Side-chain swaps in a nanobody against a sorghum glutaredoxin domain

The target was a glutaredoxin domain-containing protein from Sorghum bicolor, with this sequence: MDRMAKLASERAVVVFTASNCSMGDVVASLLNSLGVNAAVHDLDRDPRGQEMERELASRLGAGAGGRGSPAVPAVFVGGHLVGGTSRVMALHLAGELVPMLKSAGALWL

The starting nanobody, numbered sequentially along the chain rather than by an antibody scheme, was: QVQLQESGGGLVQPGGSLRLSCAASGSTDSIEFMGWYRQPPGKQREWVATIAFGVLEIYADSVKGRFAISRDNAKNTVYLQMNDLKPEDTAVYYCNADEGYHESWGQGTQVTVSS

This is the structural model for those sequences.
Amino acid sequence: MDRMAKLASERAVVVFTASNCSMGDVVASLLNSLGVNAAVHDLDRDPRGQEMERELASRLGAGAGGRGSPAVPAVFVGGHLVGGTSRVMALHLAGELVPMLKSAGALWL
Amino acid sequence: QVQLQESGGGLVQPGGSLRLSCAASGSTDSIEFMGWYRQPPGKQREWVATIAFGVLEIYADSVKGRFAISRDNAKNTVYLQMNDLKPEDTAVYYCNADEGYHESWGQGTQVTVSS
């Protein structure tokens, strides 16, 4: 339970991903382009990765789509789950992602 | 299910241009992201560019300023305009479509940049 919360609080922005997660690279690159160097945690390399994957899938509401919803990438800002790829990109398009990152102290300026 | 068909690859000299196309068919209404990846000879596949929600363009640093991704909403087709091509751009280019729950890949199109 608390391992994910500890990892998610490790830095202002934490991205949980997997080795073969194509969208993990895209999300990390977006954040980097905004000036954020997120901590990236690969669930495939964590001994409790399957447990965390199930918890992330539950919190993201993965069953709502009905078909193997991805638990990753999952983005935490200020220790709080923001969402997966779709949510993060939608926030950015709406102009809401950068203010959120600033409020969490993830952006230097 | 989504099917992707790439086209437009070929042999080009350094400094040249190519335009890749990726036509999506099938159950395309749920596609949120379309993008391009490439696999250079003897190397792992790497991300090139993505267009999110048909409008938000994101590029790998190695191609910024030289490549442009775009979408024709009427045809469910994504393009990659590649300008100022260099030998290191030589690769098989793959189209990818992501529906949030499932991703689909094309078969790839070869781009060779050589004198």

Every structure and binding outcome described here was predicted by computer, and none was measured in an experiment.

The first mutant swapped A to V at position 52, in the nanobody's CDR2, where the alanine had no consistent contact with the target. The swap was predicted to diminish binding sharply. The mutant could not be placed on the target with confidence, so there were no contacts to explain the loss, and the starting design remained the running best.

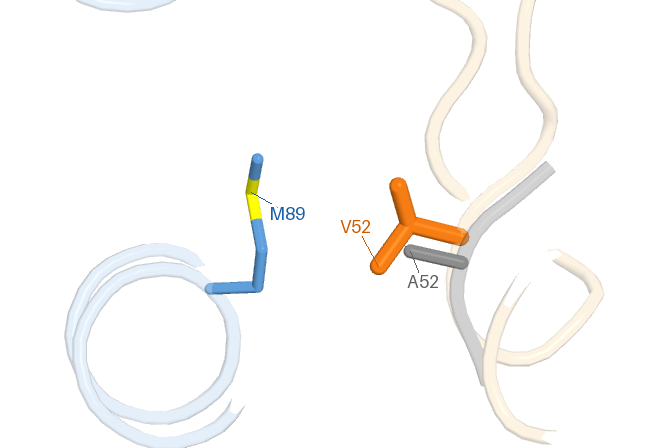
A to V at position 52 is shown near the target's M89, with the old side chain in gray, the new one in orange and target residues in blue. Dashes in these pictures mark polar contacts in a single prediction; the text goes by what most predictions agree on, which may be fewer bonds.

Further along CDR2 came L to R at position 56. The leucine had rested against H92, in a target helix. Here the prediction was for greatly diminished binding, again without a dependable pose. Arginine is long, charged and costly to take out of water, and it may have been a poor match for the largely nonpolar surface around that histidine.

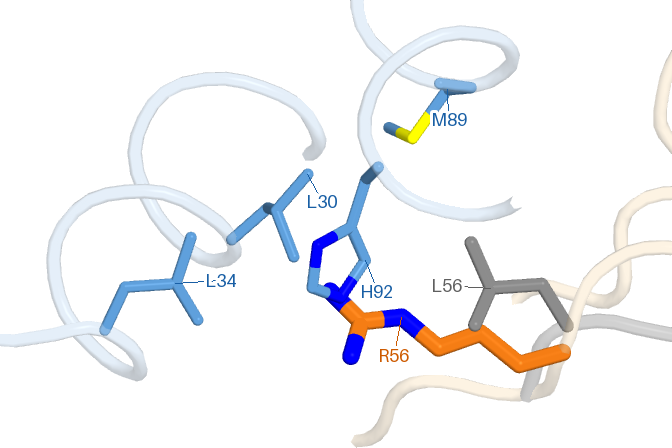
L to R at position 56 is overlaid on the earlier design's pose, with target residues L30, L34, M89 and H92.

The next swap was F to P at position 53, also in CDR2. The phenylalanine ring had lain along the same target helix, touching S86, M89 and A90. Proline was predicted to diminish binding, and the mutant's position on the target was uncertain. The swap both removed a broad nonpolar face and constrained the loop's backbone, and either could have been responsible.

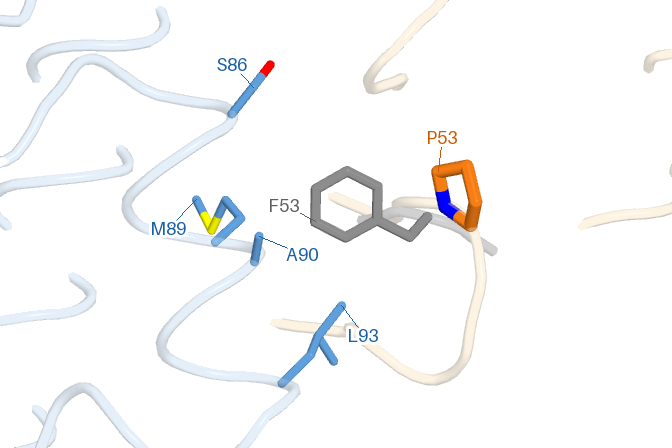
F to P at position 53 is shown with the target's S86, M89, A90 and L93.

Another mutant took F to G at position 53, replacing the ring that covered the target's S86, M89 and A90. Predicted binding was diminished, and no reliable complex emerged. Glycine loosens a backbone where proline stiffens it, so the similar results suggested that the trouble lay in what the two shared, the missing ring.

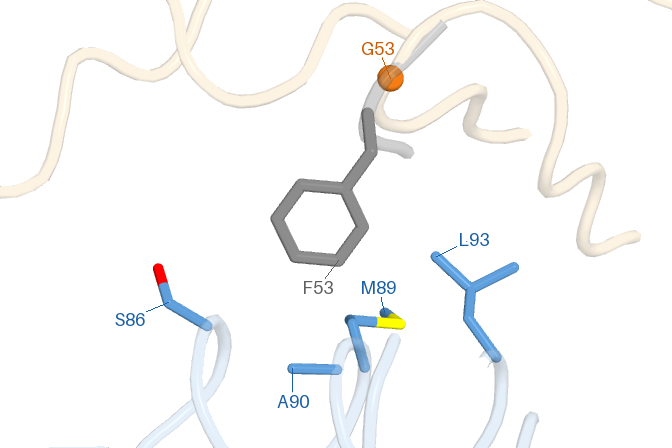
F to G at position 53 is shown beside target residues S86, M89, A90 and L93.

In CDR1, the swap was E to Q at position 32, where the glutamate had formed a hydrogen bond with the target's S86. Predicted binding was essentially unchanged. Glutamine made a hydrogen bond to the same serine. An amide can accept a bond from a hydroxyl much as a carboxylate can, so the negative charge seemed dispensable. The swap was not kept.

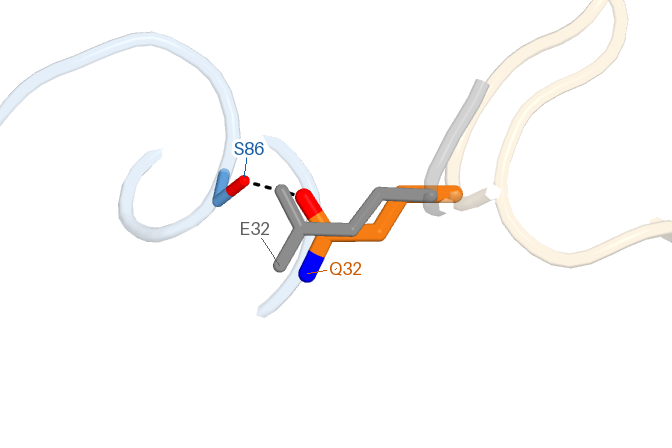
E to Q at position 32 is shown with the target's S86.

Back in CDR2, a mutant carried F to N at position 53, the residue in contact with the target's S86, M89 and A90. This was predicted to diminish binding and left the docking uncertain. Asparagine has a flat end, but it is small and polar, and it probably could not stand in for an aromatic ring against methionine and alanine.

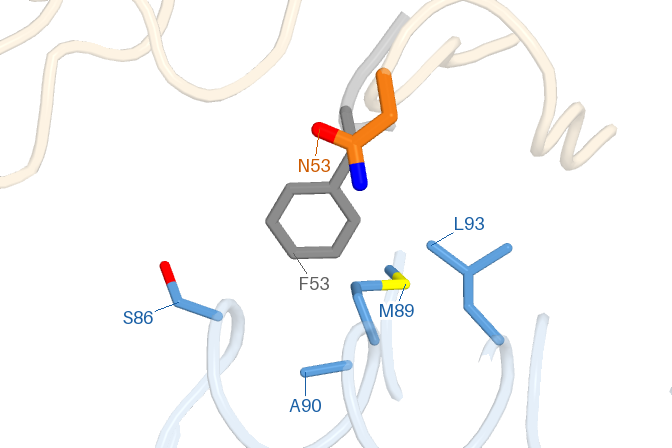
F to N at position 53 is shown against S86, M89, A90 and L93 of the target.

In CDR3 came E to H at position 103. The glutamate had only grazed S22, a target loop residue just ahead of a helix. The swap made no appreciable difference to predicted binding. Histidine found no lasting contact, while the nanobody's framework residue Y37 gained a hydrogen bond to S22. At this stage there was apparently little at position 103 to lose. The starting design was still the running best.

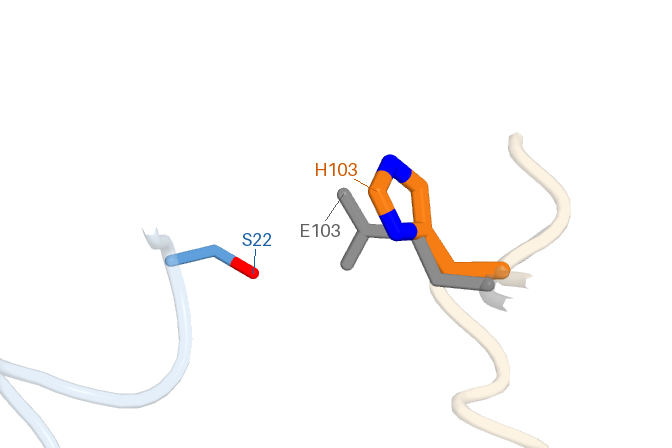
E to H at position 103 is shown near the target's S22.

One mutant combined I to M at position 58, in CDR2, with D to Q at position 98, in CDR3. The isoleucine had touched the target's M89, and the aspartate had sat against the target's M23. Together the swaps were predicted to boost binding, and this became the running best, with both carried forward.

The nanobody's M58 kept the contact with M89 and also reached the target's V26, bridging two helical stretches. Its Q98 stayed against M23 and added a hydrogen bond to the target's S22. Both made chemical sense: methionine is flexible enough to follow an uneven nonpolar surface, and glutamine reaches further than aspartate without putting a charge beside a methionine. Neither was tried alone, so the credit could not be divided.

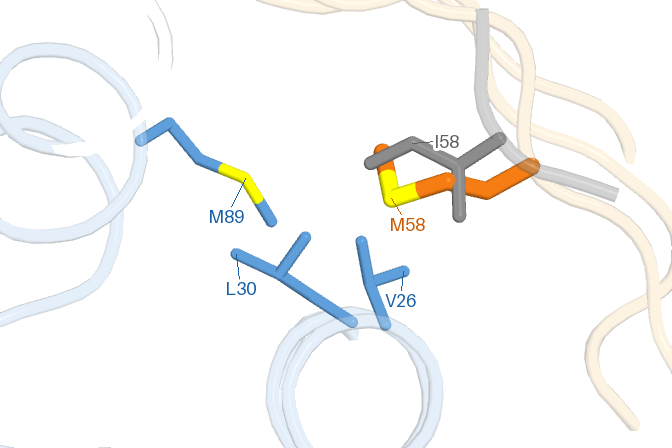
I to M at position 58 is shown with target residues V26, L30 and M89.

On that background came Y to S at position 101, in CDR3. In the running best, the tyrosine leaned on the target's A62 and P70. Serine was predicted to boost binding, and the mutant took over as the running best. The nanobody's S101 nestled against the target loop at S69 and P70, and hydrogen-bonded to the backbone of the target's G68 through both its own backbone and its side chain. The likely reason was that a small residue let the two main chains approach more closely than the ring had allowed.

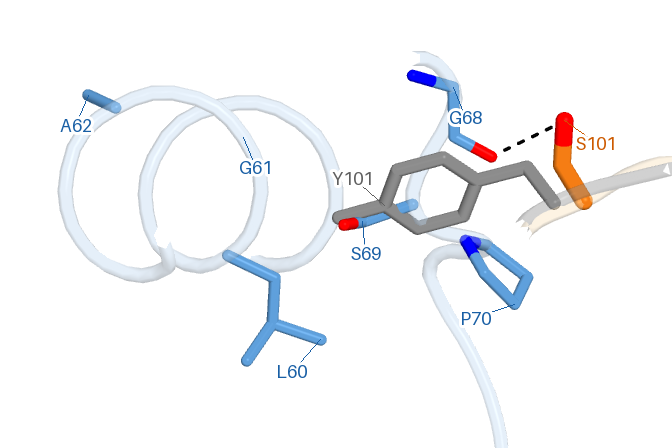
Y to S at position 101 is shown with the target's L60, G61, A62, G68, S69 and P70.

The following mutant changed E to N at position 103. By now the glutamate was hydrogen-bonded to the target's S22. Diminished binding was the prediction, and the glutamate stayed. Asparagine still bonded to S22, but the nanobody's Q98 lost its contact with the target's M23. Making that bond with a shorter side chain may have pulled CDR3 out of position. The histidine swap had been tolerated in a design where residue 103 hardly engaged the target, so the position may have gained importance since.

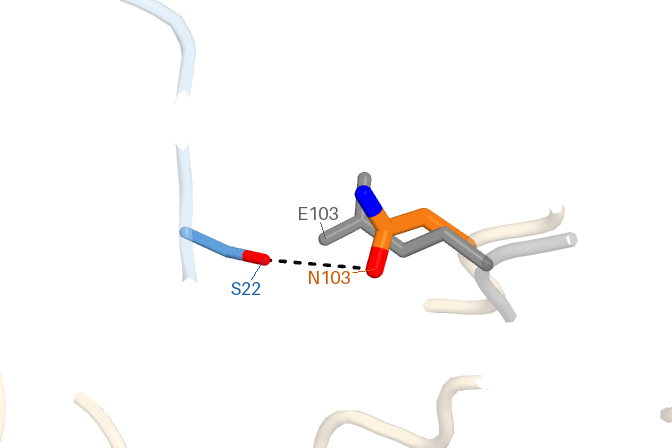
E to N at position 103 is shown beside the target's S22.

Also in CDR3 was E to Q at position 99, a residue with no persistent target contact. Predicted binding stayed about level. The glutamine was no more engaged than the glutamate, as might be expected for a conservative swap away from the contact surface, and it was not adopted.

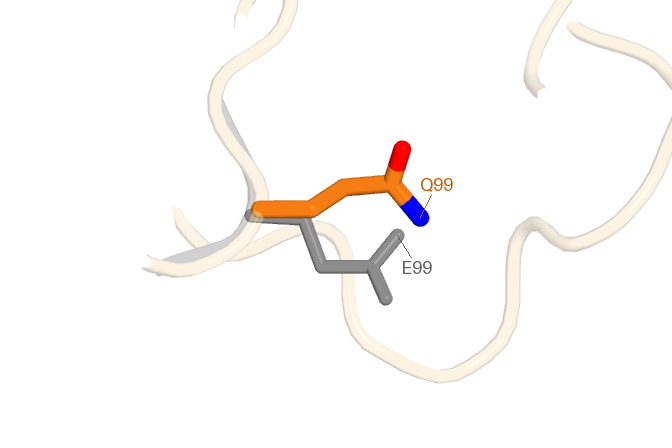
E to Q at position 99 is shown, with no target residue close enough to be drawn.

A nearby swap was H to D at position 102, where the histidine likewise had no regular partner on the target. The effect on predicted binding was negligible. Aspartate brushed the target's G66 and R67. An acid near an arginine can look promising, but so glancing an encounter, probably open to water, seemed to offer little. The running best kept its histidine.

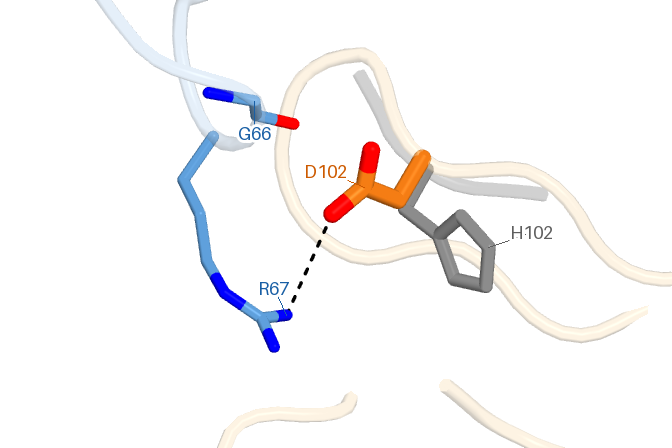
H to D at position 102 is shown with target residues G66 and R67.

Then came S to A at position 101. The serine had contacted the target's S69 and P70 and bonded to its G68 through both backbone and hydroxyl. Binding was predicted to be much the same. Alanine gave up the side-chain bond but preserved the backbone bond to G68 and the contacts with S69 and P70. This suggested that serine's advantage over tyrosine came from its small size more than its hydroxyl. Serine remained in the running best.

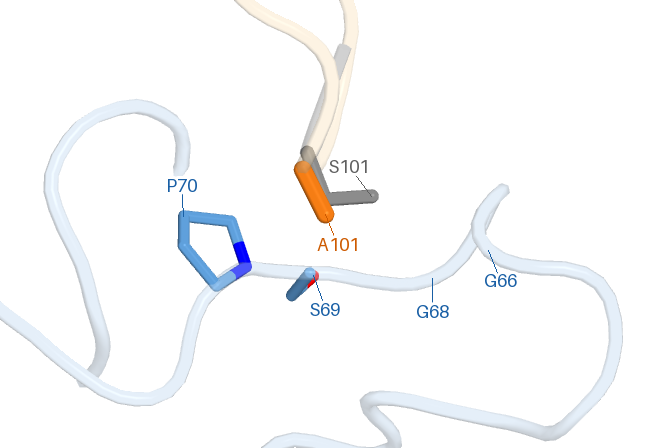
S to A at position 101 is shown with the target's G66, G68, S69 and P70.

A double mutant in CDR3 paired S to F at position 101 with E to L at position 103. The serine had been fitted against the target's G68, S69 and P70, and the glutamate had been bonded to the target's S22. The pair was predicted to diminish binding severely. F101 touched the target's A62 instead of those loop residues, L103 only skimmed S22 and M23, and the nanobody's Q98 lost its hydrogen bond to S22. A bulky ring had probably pushed the loops apart, while leucine had no polar group to offer the serine, though the share of each swap was unknown.

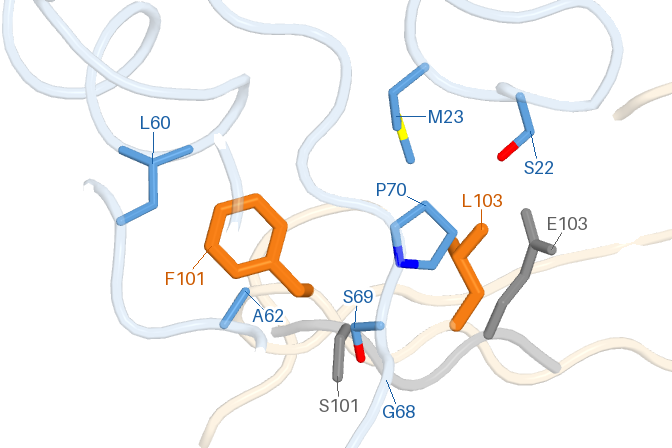
S to F at position 101 and E to L at position 103 are shown with target residues S22, M23, L60, A62, G68, S69 and P70.

In CDR1, E to L at position 32 was made together with F to L at position 33. The glutamate had bonded to the target's S86, and the phenylalanine had spread across its M23, T85, S86 and M89. These swaps were predicted to diminish binding and were dropped. L32 made only faint contact with S86, and L33 was similarly marginal against M23, T85 and S86. Leucine could neither supply the hydrogen bond nor, apparently, fill the ring's space between the helices. Either loss, or both, could have accounted for the result.

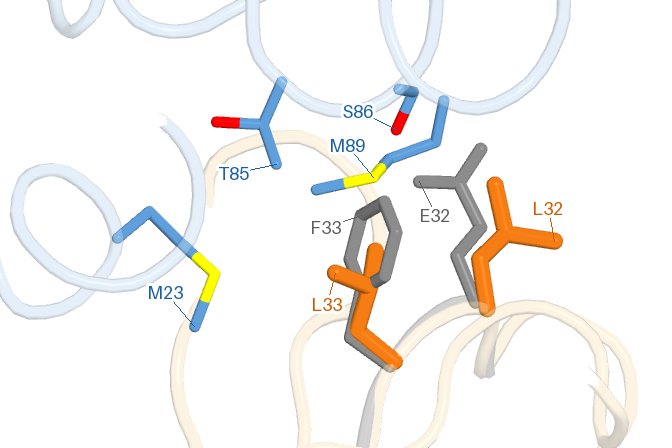
E to L at position 32 and F to L at position 33 are shown with the target's M23, T85, S86 and M89.

The next mutant had F to A at position 53. In the running best, this ring lay over the target's M89, A90 and L93. Predicted binding was diminished. Alanine scarcely reached L93, and the nanobody's neighbouring V55 lost its own contact with that leucine. Taken with proline, glycine and asparagine, this pointed to a need for a large nonpolar surface here, which may also have helped hold the rest of CDR2 against the helix.

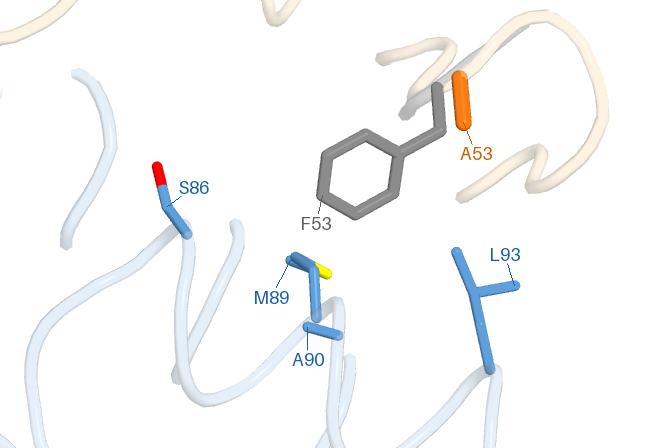
F to A at position 53 is shown with target residues S86, M89, A90 and L93.

At the start of CDR2 came T to K at position 50, where the threonine had been in contact with the target's V26. Lysine was predicted to diminish binding by a wide margin. It touched both V26 and M23 of the target, but the nanobody's Q98 lost its bond to S22 and its contact with M23. The long chain probably crowded Q98 out while bringing a charge into a nonpolar patch, so a wider reach did not mean a better fit.

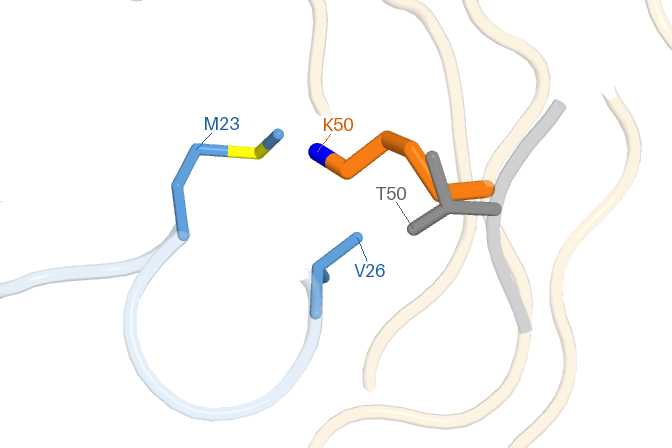
T to K at position 50 is shown with the target's M23 and V26.

A to V at position 52 was then tried again, this time in the design carrying M58, Q98 and S101. The alanine still had no stable target contact. Now the swap was predicted to boost binding, and the mutant became the running best. V52 settled against the target's M89, and the nanobody's M58 extended its contacts to the target's S29 and L30. In exchange, the nanobody's F33 lost contact with M89, its V55 with L93, and its L56 with H92.

The same swap had been very unfavorable in the predictions for the starting design, so its effect depended on the background. Perhaps the intervening swaps let the interface shift to accommodate the branched side chain, but the contacts did not establish which of them mattered.

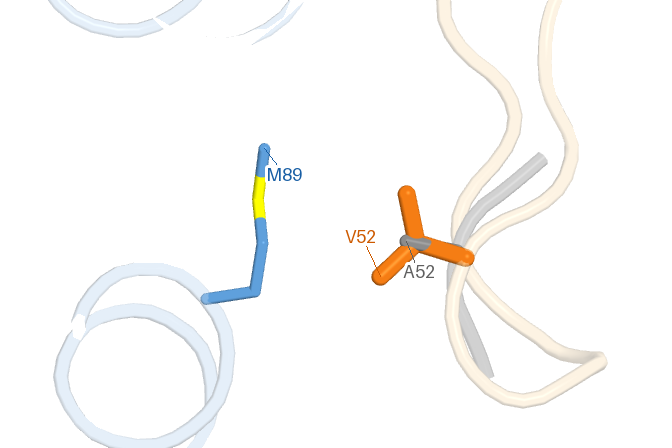
A to V at position 52 is shown in the later background, with the target's M89.

That mutant was the best design overall, with a confidently modelled interface and predicted binding far above that of the start. It carried A to V at position 52, I to M at position 58, D to Q at position 98 and Y to S at position 101.

Its sequence was: QVQLQESGGGLVQPGGSLRLSCAASGSTDSIEFMGWYRQPPGKQREWVATIVFGVLEMYADSVKGRFAISRDNAKNTVYLQMNDLKPEDTAVYYCNAQEGSHESWGQGTQVTVSS

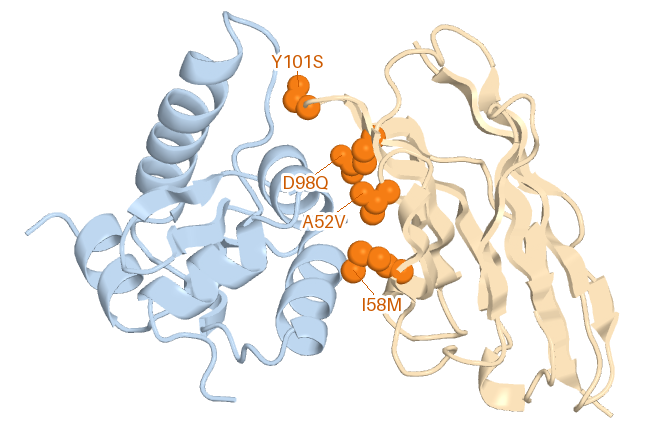
The whole final complex is shown with the target in pale blue, the nanobody in pale orange and the side chains that differ from the start as orange spheres.

The predictions favored nonpolar coverage of the target's two helical stretches, with hydrogen bonds at the edges. On the helix running from T85 to L93, the nanobody's F53 was the best-supported requirement, since every smaller replacement was unfavorable. Beside it, L56 lay against the target's L93, and V52 against M89, although valine helped only in the later background. The ring of F33 and the flexible chain of M58 spanned the two helices, while the compact T50 and the untested framework residue W47 covered the target's V26.

At the edges, the predictions favored a hydrogen-bonding residue at nanobody position 32 for the target's S86, either glutamate or glutamine, and long polar side chains, Q98 and E103, for the target's S22, which framework residues Y37 and W105 also contacted. Position 101 did best with serine or alanine, small enough to sit against the target's S69 and P70; the bonds to G68 were not retained in the final model. The swaps at positions 99 and 102 made little difference. What the predictions argued against was a long, positively charged residue at position 50 or 56, a small one at 53, an aromatic ring at 101, shortening E103 to asparagine, and replacing E32 and F33 together with leucine.